Designing a nanobody against a DUF4162 domain: substitutions at an acidic, partly greasy site

The target is a DUF4162 domain-containing protein from unclassified Geomicrobium. Its binding site poses a mixed chemical problem: acidic side chains (D33, D43, E46, E47, D86, D90) lie among greasy ones (L36, I42, V44, I87). A binder must answer the charge without leaving the hydrophobic patches uncovered. The structures here are models, and every effect on binding is a computed interface score, not a laboratory result.

Target sequence: MNNGQQVAYGSLQQIKAAYRSRTIRIKADFSLDYLLTLNGVIDVQEEAHETRVVVQTEAIVNAVFEALHNKGNVQLFAVEEPTLHDIFIDKAGSAHA

The binder is a nanobody, numbered sequentially along the chain, as is the target. In the starting model, binder K52 and K56 (CDR2) pair with target D33 and E46, V58 (CDR2) covers D33 and L36, and N33 (CDR1) hydrogen-bonds to D43 and Q45. The long CDR3 supplies most other contacts.

Starting binder sequence: QVQLVESGGGLVQAGGSLRLSCAASGSNFKDRNMGWYRQAPGKERELVAAIKSNGKTVYADSVKGRFTISRDNAKNTVYLQMNSLKPEDTAVYYCNFVERLRGLSIPGAILYWGKGTPVTVSS

Co-folded model of the target and the binder:
């Protein structure tokens, strides 16, 4: 049974915050961990072929881009936003069986 | 659901040390990134230190060499060892837990915060 334990993470404010956030896909030849020190960067996660950087709002994206300057080669910089489906998945995450 | 409980704050003289702890309940932290943030009155909450699931660490410049973040995955606990404390380290310290939203068409993340533990460093 799932009564929205993912909703219990979050107040309505946390759900709204997730919707405002942006995920930036970056492929670079240098470590991106330092981006966590930028205001508004909330996660830096290495994946197999790229790093995903999550920022609080779209306004932070430019700061991330500027922080890549003079650090090395950047092969990919692509900004994604969550869909409404993504935001509501926790509320409907009950019973698949 | 995740609850985060910070402890170990208090009043300490400049030059002293404190060790903060953050215990999580009802979660499995081993695959997740954790961090410590702080907020002084009238200021924005800022990163102090982060520790990734792979053990890599990140520190704010203002604390490098003085603070050490560590984790104990068996206890679902993150620590912040704070040495050589200065009055400007005075703040409420918050633990955070990053939940990655997996299984989504565009994965993202959300933050969970503890209630905070106050640290006062007197001169």
């Amino acid at each position: 049974m799932n009564n929205g334990q993912q909703v219990a993470y979050g107040s309505l404010q946390q759900i709204k915050a997730a919707y405002r956030s942006r995920t930036i896909r970056i492929k670079a030849d240098f470590s991106l961990d330092y981006l966590l020190t930028l205001n508004g960067v909330i996660d830096v996660q290495e994946e197999a072929h790229e790093t995903r950087v999550v920022v609080q709002t779209e306004a932070i994206v430019n700061a991330v881009f500027e922080a890549l300057h003079n650090k090395g080669n950047v092969q990919l910089f692509a900004v994604e936003e969550p869909t409404l489906h993504d935001i509501f998945i926790d509320k409907a995450g009950s019973a698949h069986a | 659901q995740v609850q985060l409980v910070e402890s170990g704050g208090g009043l300490v003289q400049a030059g002293g040390s404190l060790r903060l702890s953050c215990a999580a309940s009802g979660s499995n932290f081993k695959d997740r990134n954790m961090g410590w943030y702080r907020q002084a009155p009238g200021k924005e909450r800022e990163l102090v230190a982060a520790i990734k699931s792979n053990g890599k660490t990140v520190y704010a410049d203002s604390v490098k060499g003085r603070f050490t973040i560590s984790r104990d995955n068996a206890k679902n606990t993150v620590y912040l060892q704070m040495n050589s404390l200065k009055p400007e380290d005075t703040a409420v310290y918050y633990c955070n837990f990053v939940e990655r939203l997996r299984g989504l068409s565009i994965p993202g993340a959300i933050l969970y915060w503890g209630k905070g533990t106050p640290v006062t460093v007197s001169s």

Step 1. N33Y (CDR1) and L104S (CDR3) / the target: unfavorable, by prediction. The starting design remains the best design so far. N33 hydrogen-bonds to target D43 and Q45; Y33 turns to D33 and packs against L36 and V44. K52 loses its salt bridge to D33, though K56 gains one. Position 104 has no steady contact either way. Possibly the bulky tyrosine displaces better-placed neighbors, but the pair is not separated.

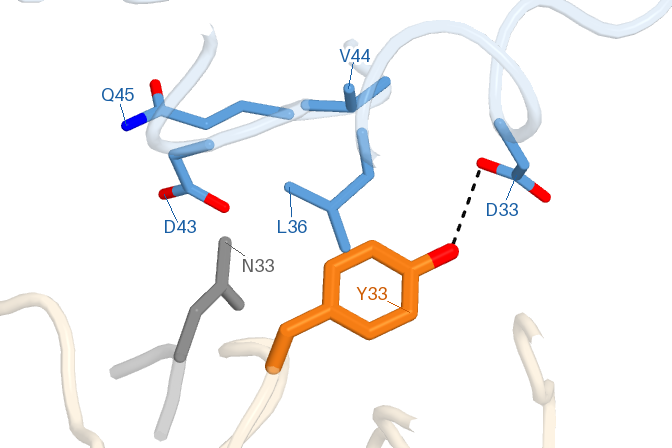
Close-up of N33Y, with the old side chain gray, the new one orange, and target residues D33, L36, D43, V44 and Q45 blue. Each close-up shows one of several predicted models, with close polar atoms joined by dashes; the discussion ignores those that don't recur across predictions.

Step 2. Predicted binding verdict, G103H and L111Q (both CDR3) in the binder: improved. Both are carried forward. L111 packs on target I42; Q111 keeps that contact and adds a hydrogen bond from its backbone to Q14. H103, like G103, has no steady contact. Elsewhere, R100 gains a salt bridge to target E47. The extra polar contacts may help, though neither substitution can claim the gain alone.

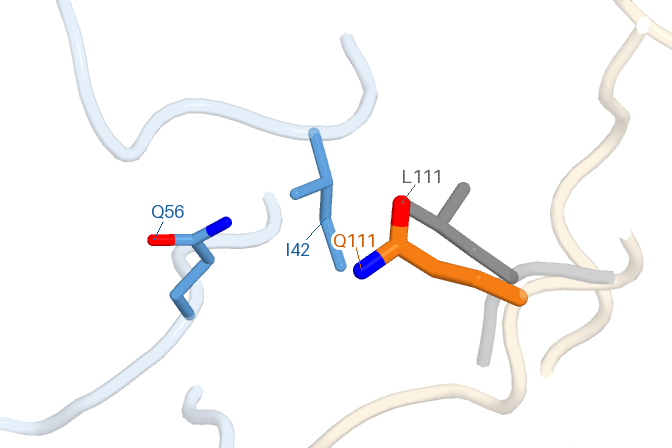
Close-up of L111Q beside target residues I42 and Q56.

Step 3. As far as predicted binding to the target goes, the pair K56R and V58L (both CDR2) is detrimental. The best design so far is unchanged. R56 keeps the salt bridge to target E46 and adds one to D33, while L58 holds L36 but loses V58's packing on D33. I110 also lets go of target A18. The larger leucine may fit less well here, an inference the pairing leaves open.

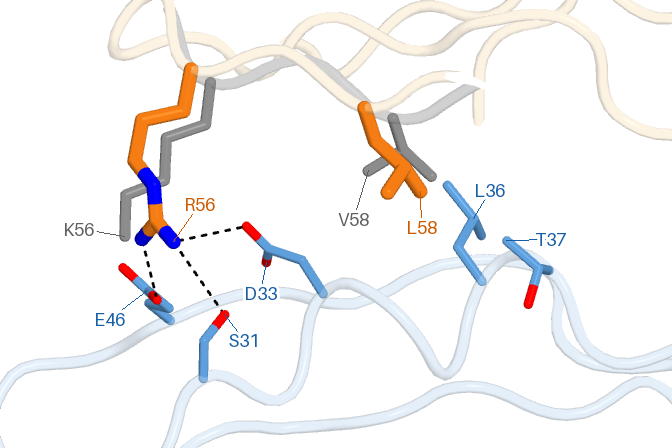
Close-up of V58L and K56R with target residues S31, D33, L36, T37 and E46.

Step 4. R100I and A109E (both CDR3) / the target: strongly unfavorable, by prediction. Neither is kept. In the best design so far, R100 packs on target Q45 and pairs with E47, while A109 hydrogen-bonds to S21 through its backbone. The variant's modelled pose is too uncertain to read new contacts from. Together the substitutions remove a positive charge and add a negative one, a plausible handicap against an acidic site.

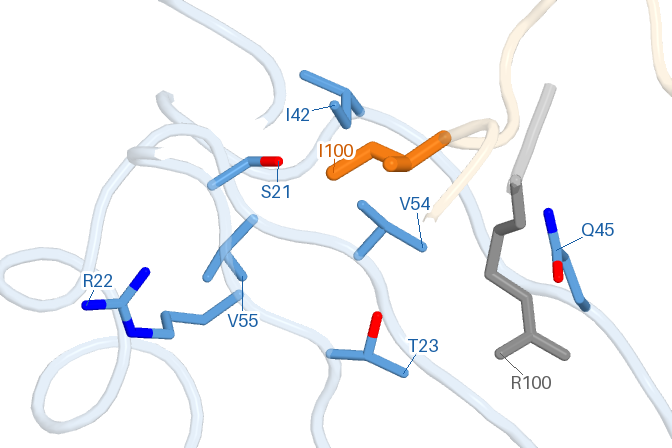
Close-up of R100I, the variant laid onto the earlier design's pose, with target residues S21, R22, T23, I42, Q45, V54 and V55.

Step 5. Predicted binding verdict, V58N (CDR2) and S105A (CDR3) in the binder: worsened. The best design so far stands. V58 packs on target D33 and L36; N58 instead hydrogen-bonds to the backbone of D33. Position 105 makes only glancing contact before and after. K52 also loses its salt bridge to target E46. Polar asparagine probably covers greasy L36 poorly, though S105A may contribute.

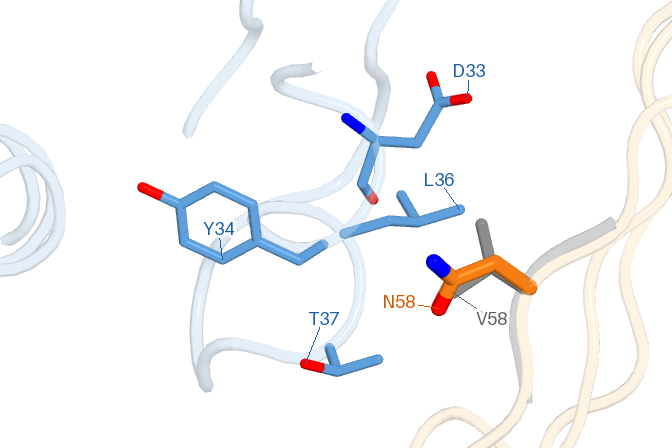
Close-up of V58N with target residues D33, Y34, L36 and T37.

Step 6. As far as predicted binding to the target goes, K56R (CDR2) with I106V (CDR3) is neutral. The pair is not carried forward. R56 again pairs with both target D33 and E46, where K56 reaches only E46. I106 packs on target A18 and Y19; V106 packs on D86 instead. R102 loses its salt bridge to E47. Gains and losses may simply offset.

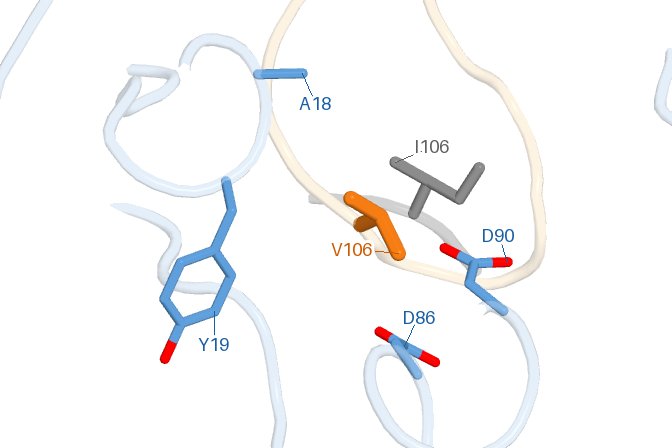
Close-up of I106V with target residues A18, Y19, D86 and D90.

Step 7. F29S and N33T (both CDR1) / the target: favorable, by prediction. Both join the best design so far. T33 keeps the hydrogen bond to target D43 but gives up N33's bond to the backbone of V44. Position 29 has no steady contact in either version. The pose shifts, and K52 now packs on target L36 and K56 on E46. The small, polar threonine may suit this spot, but the contacts do not settle how the credit divides.

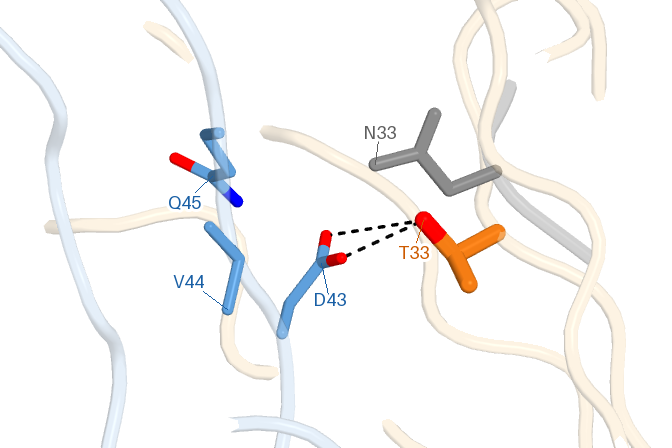
Close-up of N33T with target residues D43, V44 and Q45.

Step 8. Predicted binding verdict, K52R (CDR2) and V98T (CDR3) in the binder: worsened. The best design so far is retained. R52 keeps its salt bridge to target D33 but loses the one to E46 and the packing on L36. T98 still packs on D43 but no longer on I42. Both substitutions give up greasy contact, a likely shared reason.

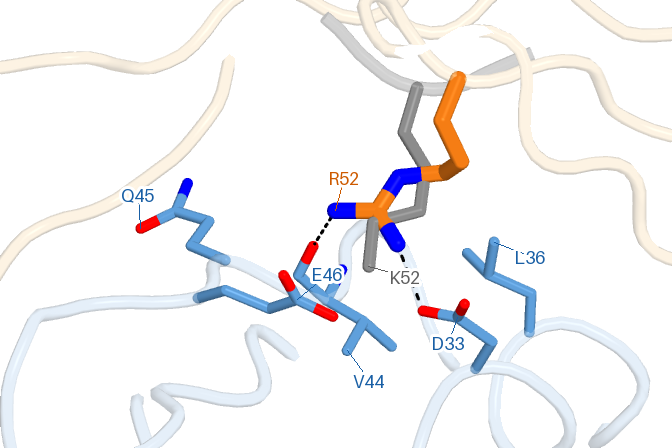
Close-up of K52R with target residues D33, L36, V44, Q45 and E46.

Step 9. As far as predicted binding to the target goes, L101Q with L104F (both CDR3) is neutral. Neither is carried forward. Position 101 has no steady contact before or after. L104 just grazes target D86, and F104 grazes T83 as well. R102 loses its salt bridge to E47 without visible cost. With so little contact at either site, little change is unsurprising.

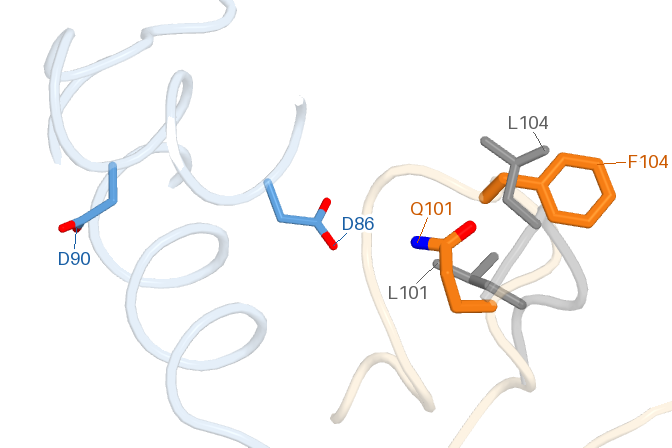
Close-up of L104F and L101Q with target residues D86 and D90.

Step 10. T33F (CDR1) and V58L (CDR2) / the target: strongly unfavorable, by prediction. The best design so far stays. T33 hydrogen-bonds to target D43; F33 cannot do so with its side chain, and packs on L36 instead. L58 keeps V58's contacts with D33 and L36. Losing the polar contact at D43 is a likely part of the cost, but V58L may add to it.

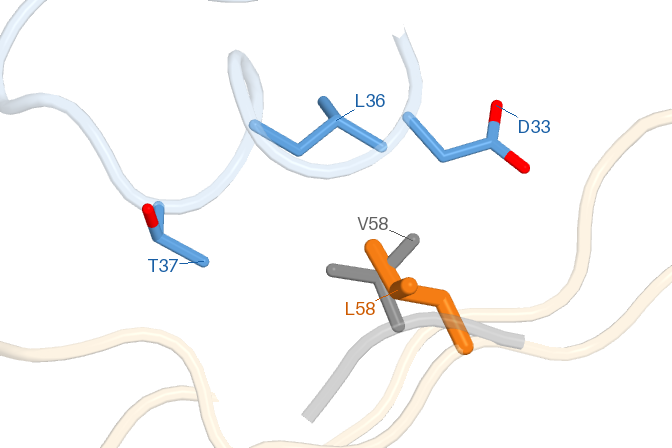
Close-up of V58L with target residues D33, L36 and T37.

Step 11. Predicted binding verdict, R102K and I106Y (both CDR3) in the binder: steady. Neither is kept. R102 forms a salt bridge with target E47, while K102 has no steady contact. I106 and Y106 alike only graze D86. The prediction suggests that the E47 salt bridge adds little here, unless the tyrosine hides a loss.

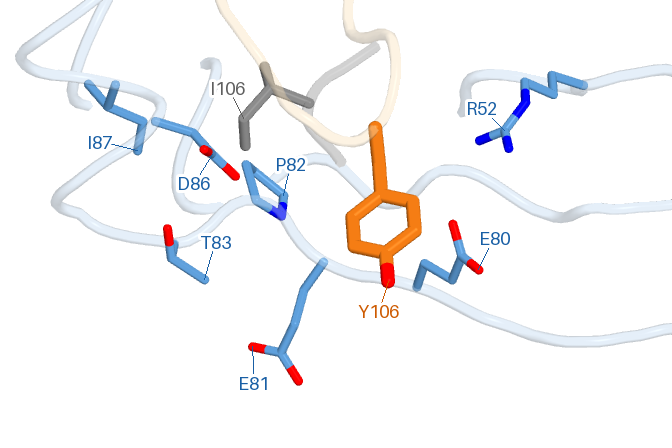
Close-up of I106Y with target residues R52, E80, E81, P82, T83, D86 and I87.

Step 12. As far as predicted binding to the target goes, V58L (CDR2) with R102P (CDR3) is strongly detrimental. The best design so far is unchanged. L58 still packs on target D33 and L36, but P102 loses R102's salt bridge to E47, and K52 leaves L36. These contacts do not account for so large a drop. Proline's rigidity could disturb the loop, though the model does not isolate that effect.

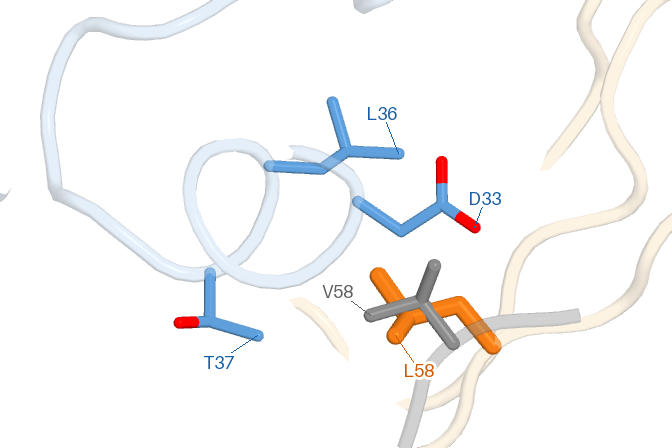
Close-up of V58L, paired here with R102P, showing target residues D33, L36 and T37.

Step 13. T33Y (CDR1) and L104N (CDR3) / the target: unfavorable, by prediction. Neither is carried forward. T33's hydrogen bond to target D43 gives way to one from Y33 to D33, with packing on D33 and L36. K52 loses its contacts with D33, L36 and the backbone of V44. Position 104 only grazes D86 in both versions. The large tyrosine probably crowds K52 out, though L104N is not excluded.

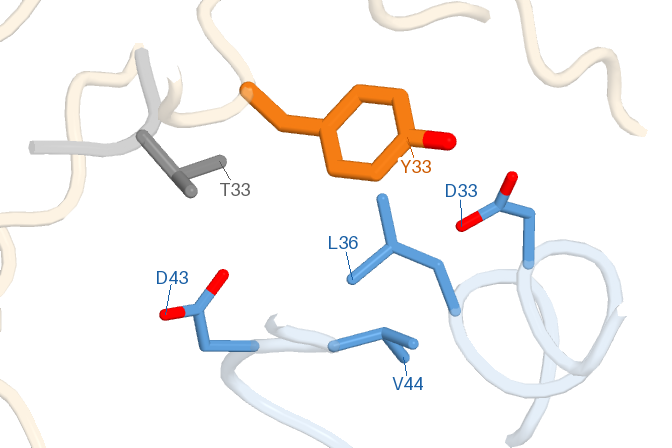
Close-up of T33Y with target residues D33, L36, D43 and V44.

Step 14. Predicted binding verdict, R100S and Y112K (both CDR3) in the binder: steady. The best design so far stays in place. R100 packs on target Q45; S100 has no steady contact. Y112 packs on Q14, which K112 merely grazes. T33 gains packing on D43. One positive charge goes and another arrives, which may help keep the balance.

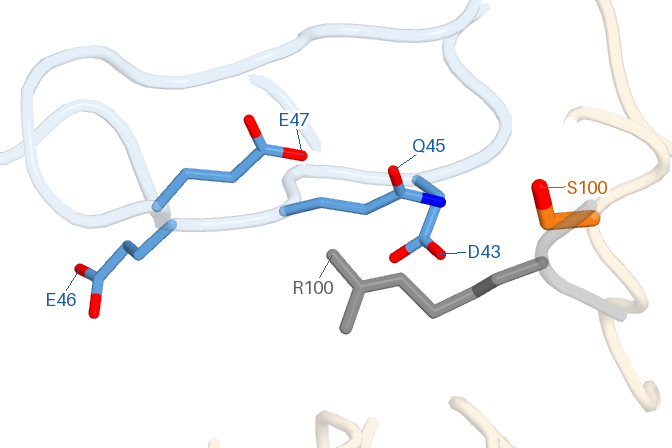
Close-up of R100S with target residues D43, Q45, E46 and E47.

Step 15. As far as predicted binding to the target goes, V58M (CDR2) with I106K (CDR3) is strongly detrimental. Neither is kept. M58 holds target D33 but loses L36, which K52 also leaves. I106 grazes D86, while K106 grazes E80 without forming a salt bridge. Reduced cover over greasy L36 is a likely factor, but the two substitutions remain entangled.

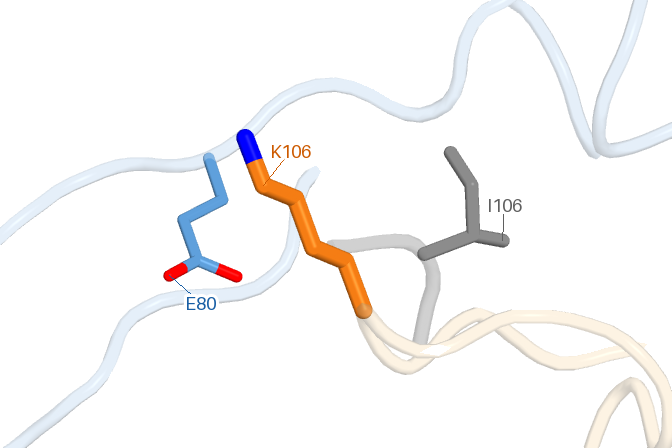
Close-up of I106K, the old binder laid onto the new pose, with target residue E80.

Step 16. V58G (CDR2) and G108T (CDR3) / the target: strongly unfavorable, by prediction. The best design so far stands. G58 loses V58's packing on target D33 and L36 and only grazes T37; L47 leaves L36 too. T108 gains a hydrogen bond to S21, but this does not rescue the pair. Glycine has no side chain to cover the greasy patch, the likeliest reason.

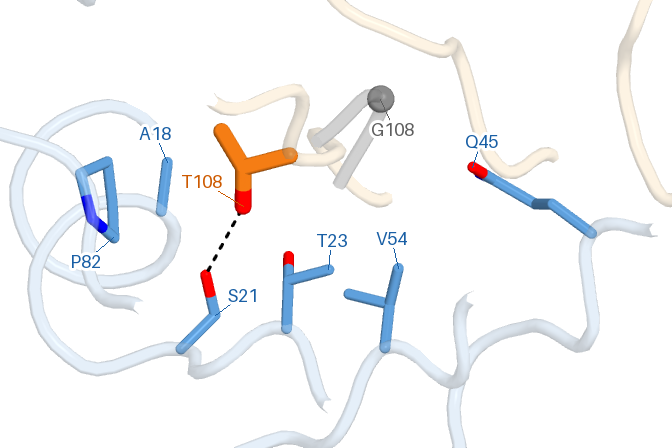
Close-up of G108T with target residues A18, S21, T23, Q45, V54 and P82.

Step 17. Predicted binding verdict, K52W and K56R (both CDR2) in the binder: improved. Both are carried forward. K52 has salt bridges to target D33 and E46; W52 gives them up, packs on D33, L36 and V44, and hydrogen-bonds to D43 and the backbone of V44. R56 pairs with both D33 and E46. Plausibly, the broad aromatic covers the greasy surface while arginine answers the acids.

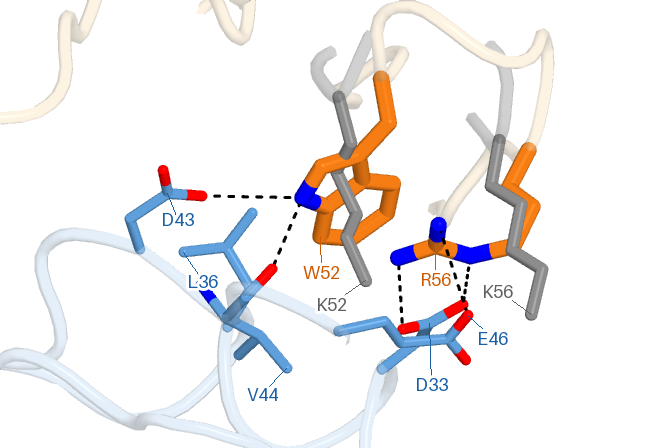
Close-up of K52W and K56R with target residues D33, L36, D43, V44 and E46.

Step 18. As far as predicted binding to the target goes, L104W with I106P (both CDR3) is neutral. Neither is kept. L104 has no steady contact; W104 packs on target A18 and D90 and hydrogen-bonds to D90. I106 packs on P82, D86 and I87, whereas P106 moves to E80 and E81. New contact at one position may offset what is lost at the other.

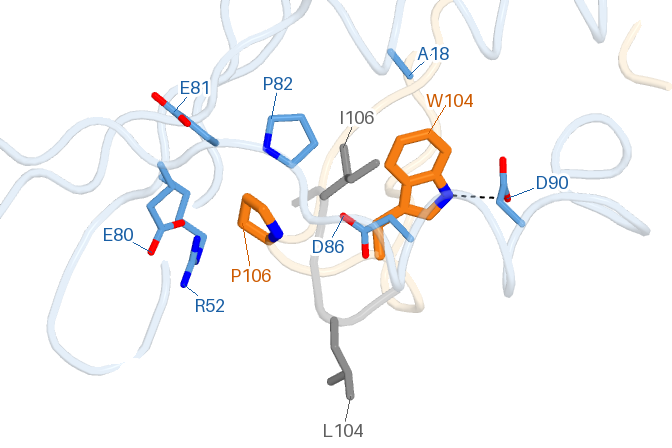
Close-up of I106P and L104W, the old binder laid onto the new pose, with target residues A18, R52, E80, E81, P82, D86 and D90.

The overall best is therefore the design from step 17, carrying F29S, N33T, K52W, K56R, G103H and L111Q. It is predicted to bind far better than the starting design.

Final binder sequence: QVQLVESGGGLVQAGGSLRLSCAASGSNSKDRTMGWYRQAPGKERELVAAIWSNGRTVYADSVKGRFTISRDNAKNTVYLQMNSLKPEDTAVYYCNFVERLRHLSIPGAIQYWGKGTPVTVSS

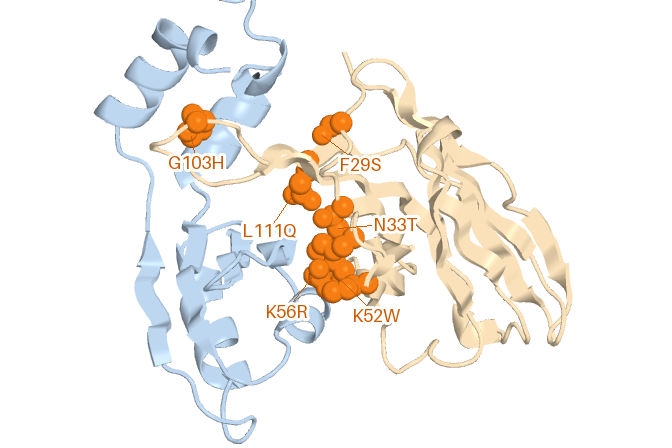
The whole final complex, target pale blue and binder pale orange, with side chains that differ from the start shown as orange spheres.

What this target wants from a binder, as far as the predictions favor anything, is greasy cover and positive charge side by side in CDR2. Position 52 favors a broad aromatic, tryptophan, over target L36 and V44, with arginine at 56 to pair with D33 and E46; the two were gained together, and K56R did not help with other partners. Position 58 favors valine: leucine, asparagine, methionine and glycine all coincide with losses, always alongside another substitution. Position 33 favors a small polar side chain that hydrogen-bonds to D43, and both tyrosine and phenylalanine are best avoided.

In CDR3, glutamine at 111 is favored, with credit shared with H103, and valine at 98 looks worth keeping for its contact with I42. Positions 102 and 106 tolerate some change, but proline at 102 and lysine at 106 both appear in poor pairs. R100 is replaceable by serine when a lysine arrives at 112, yet losing it while adding an acid at 109 is a combination to avoid.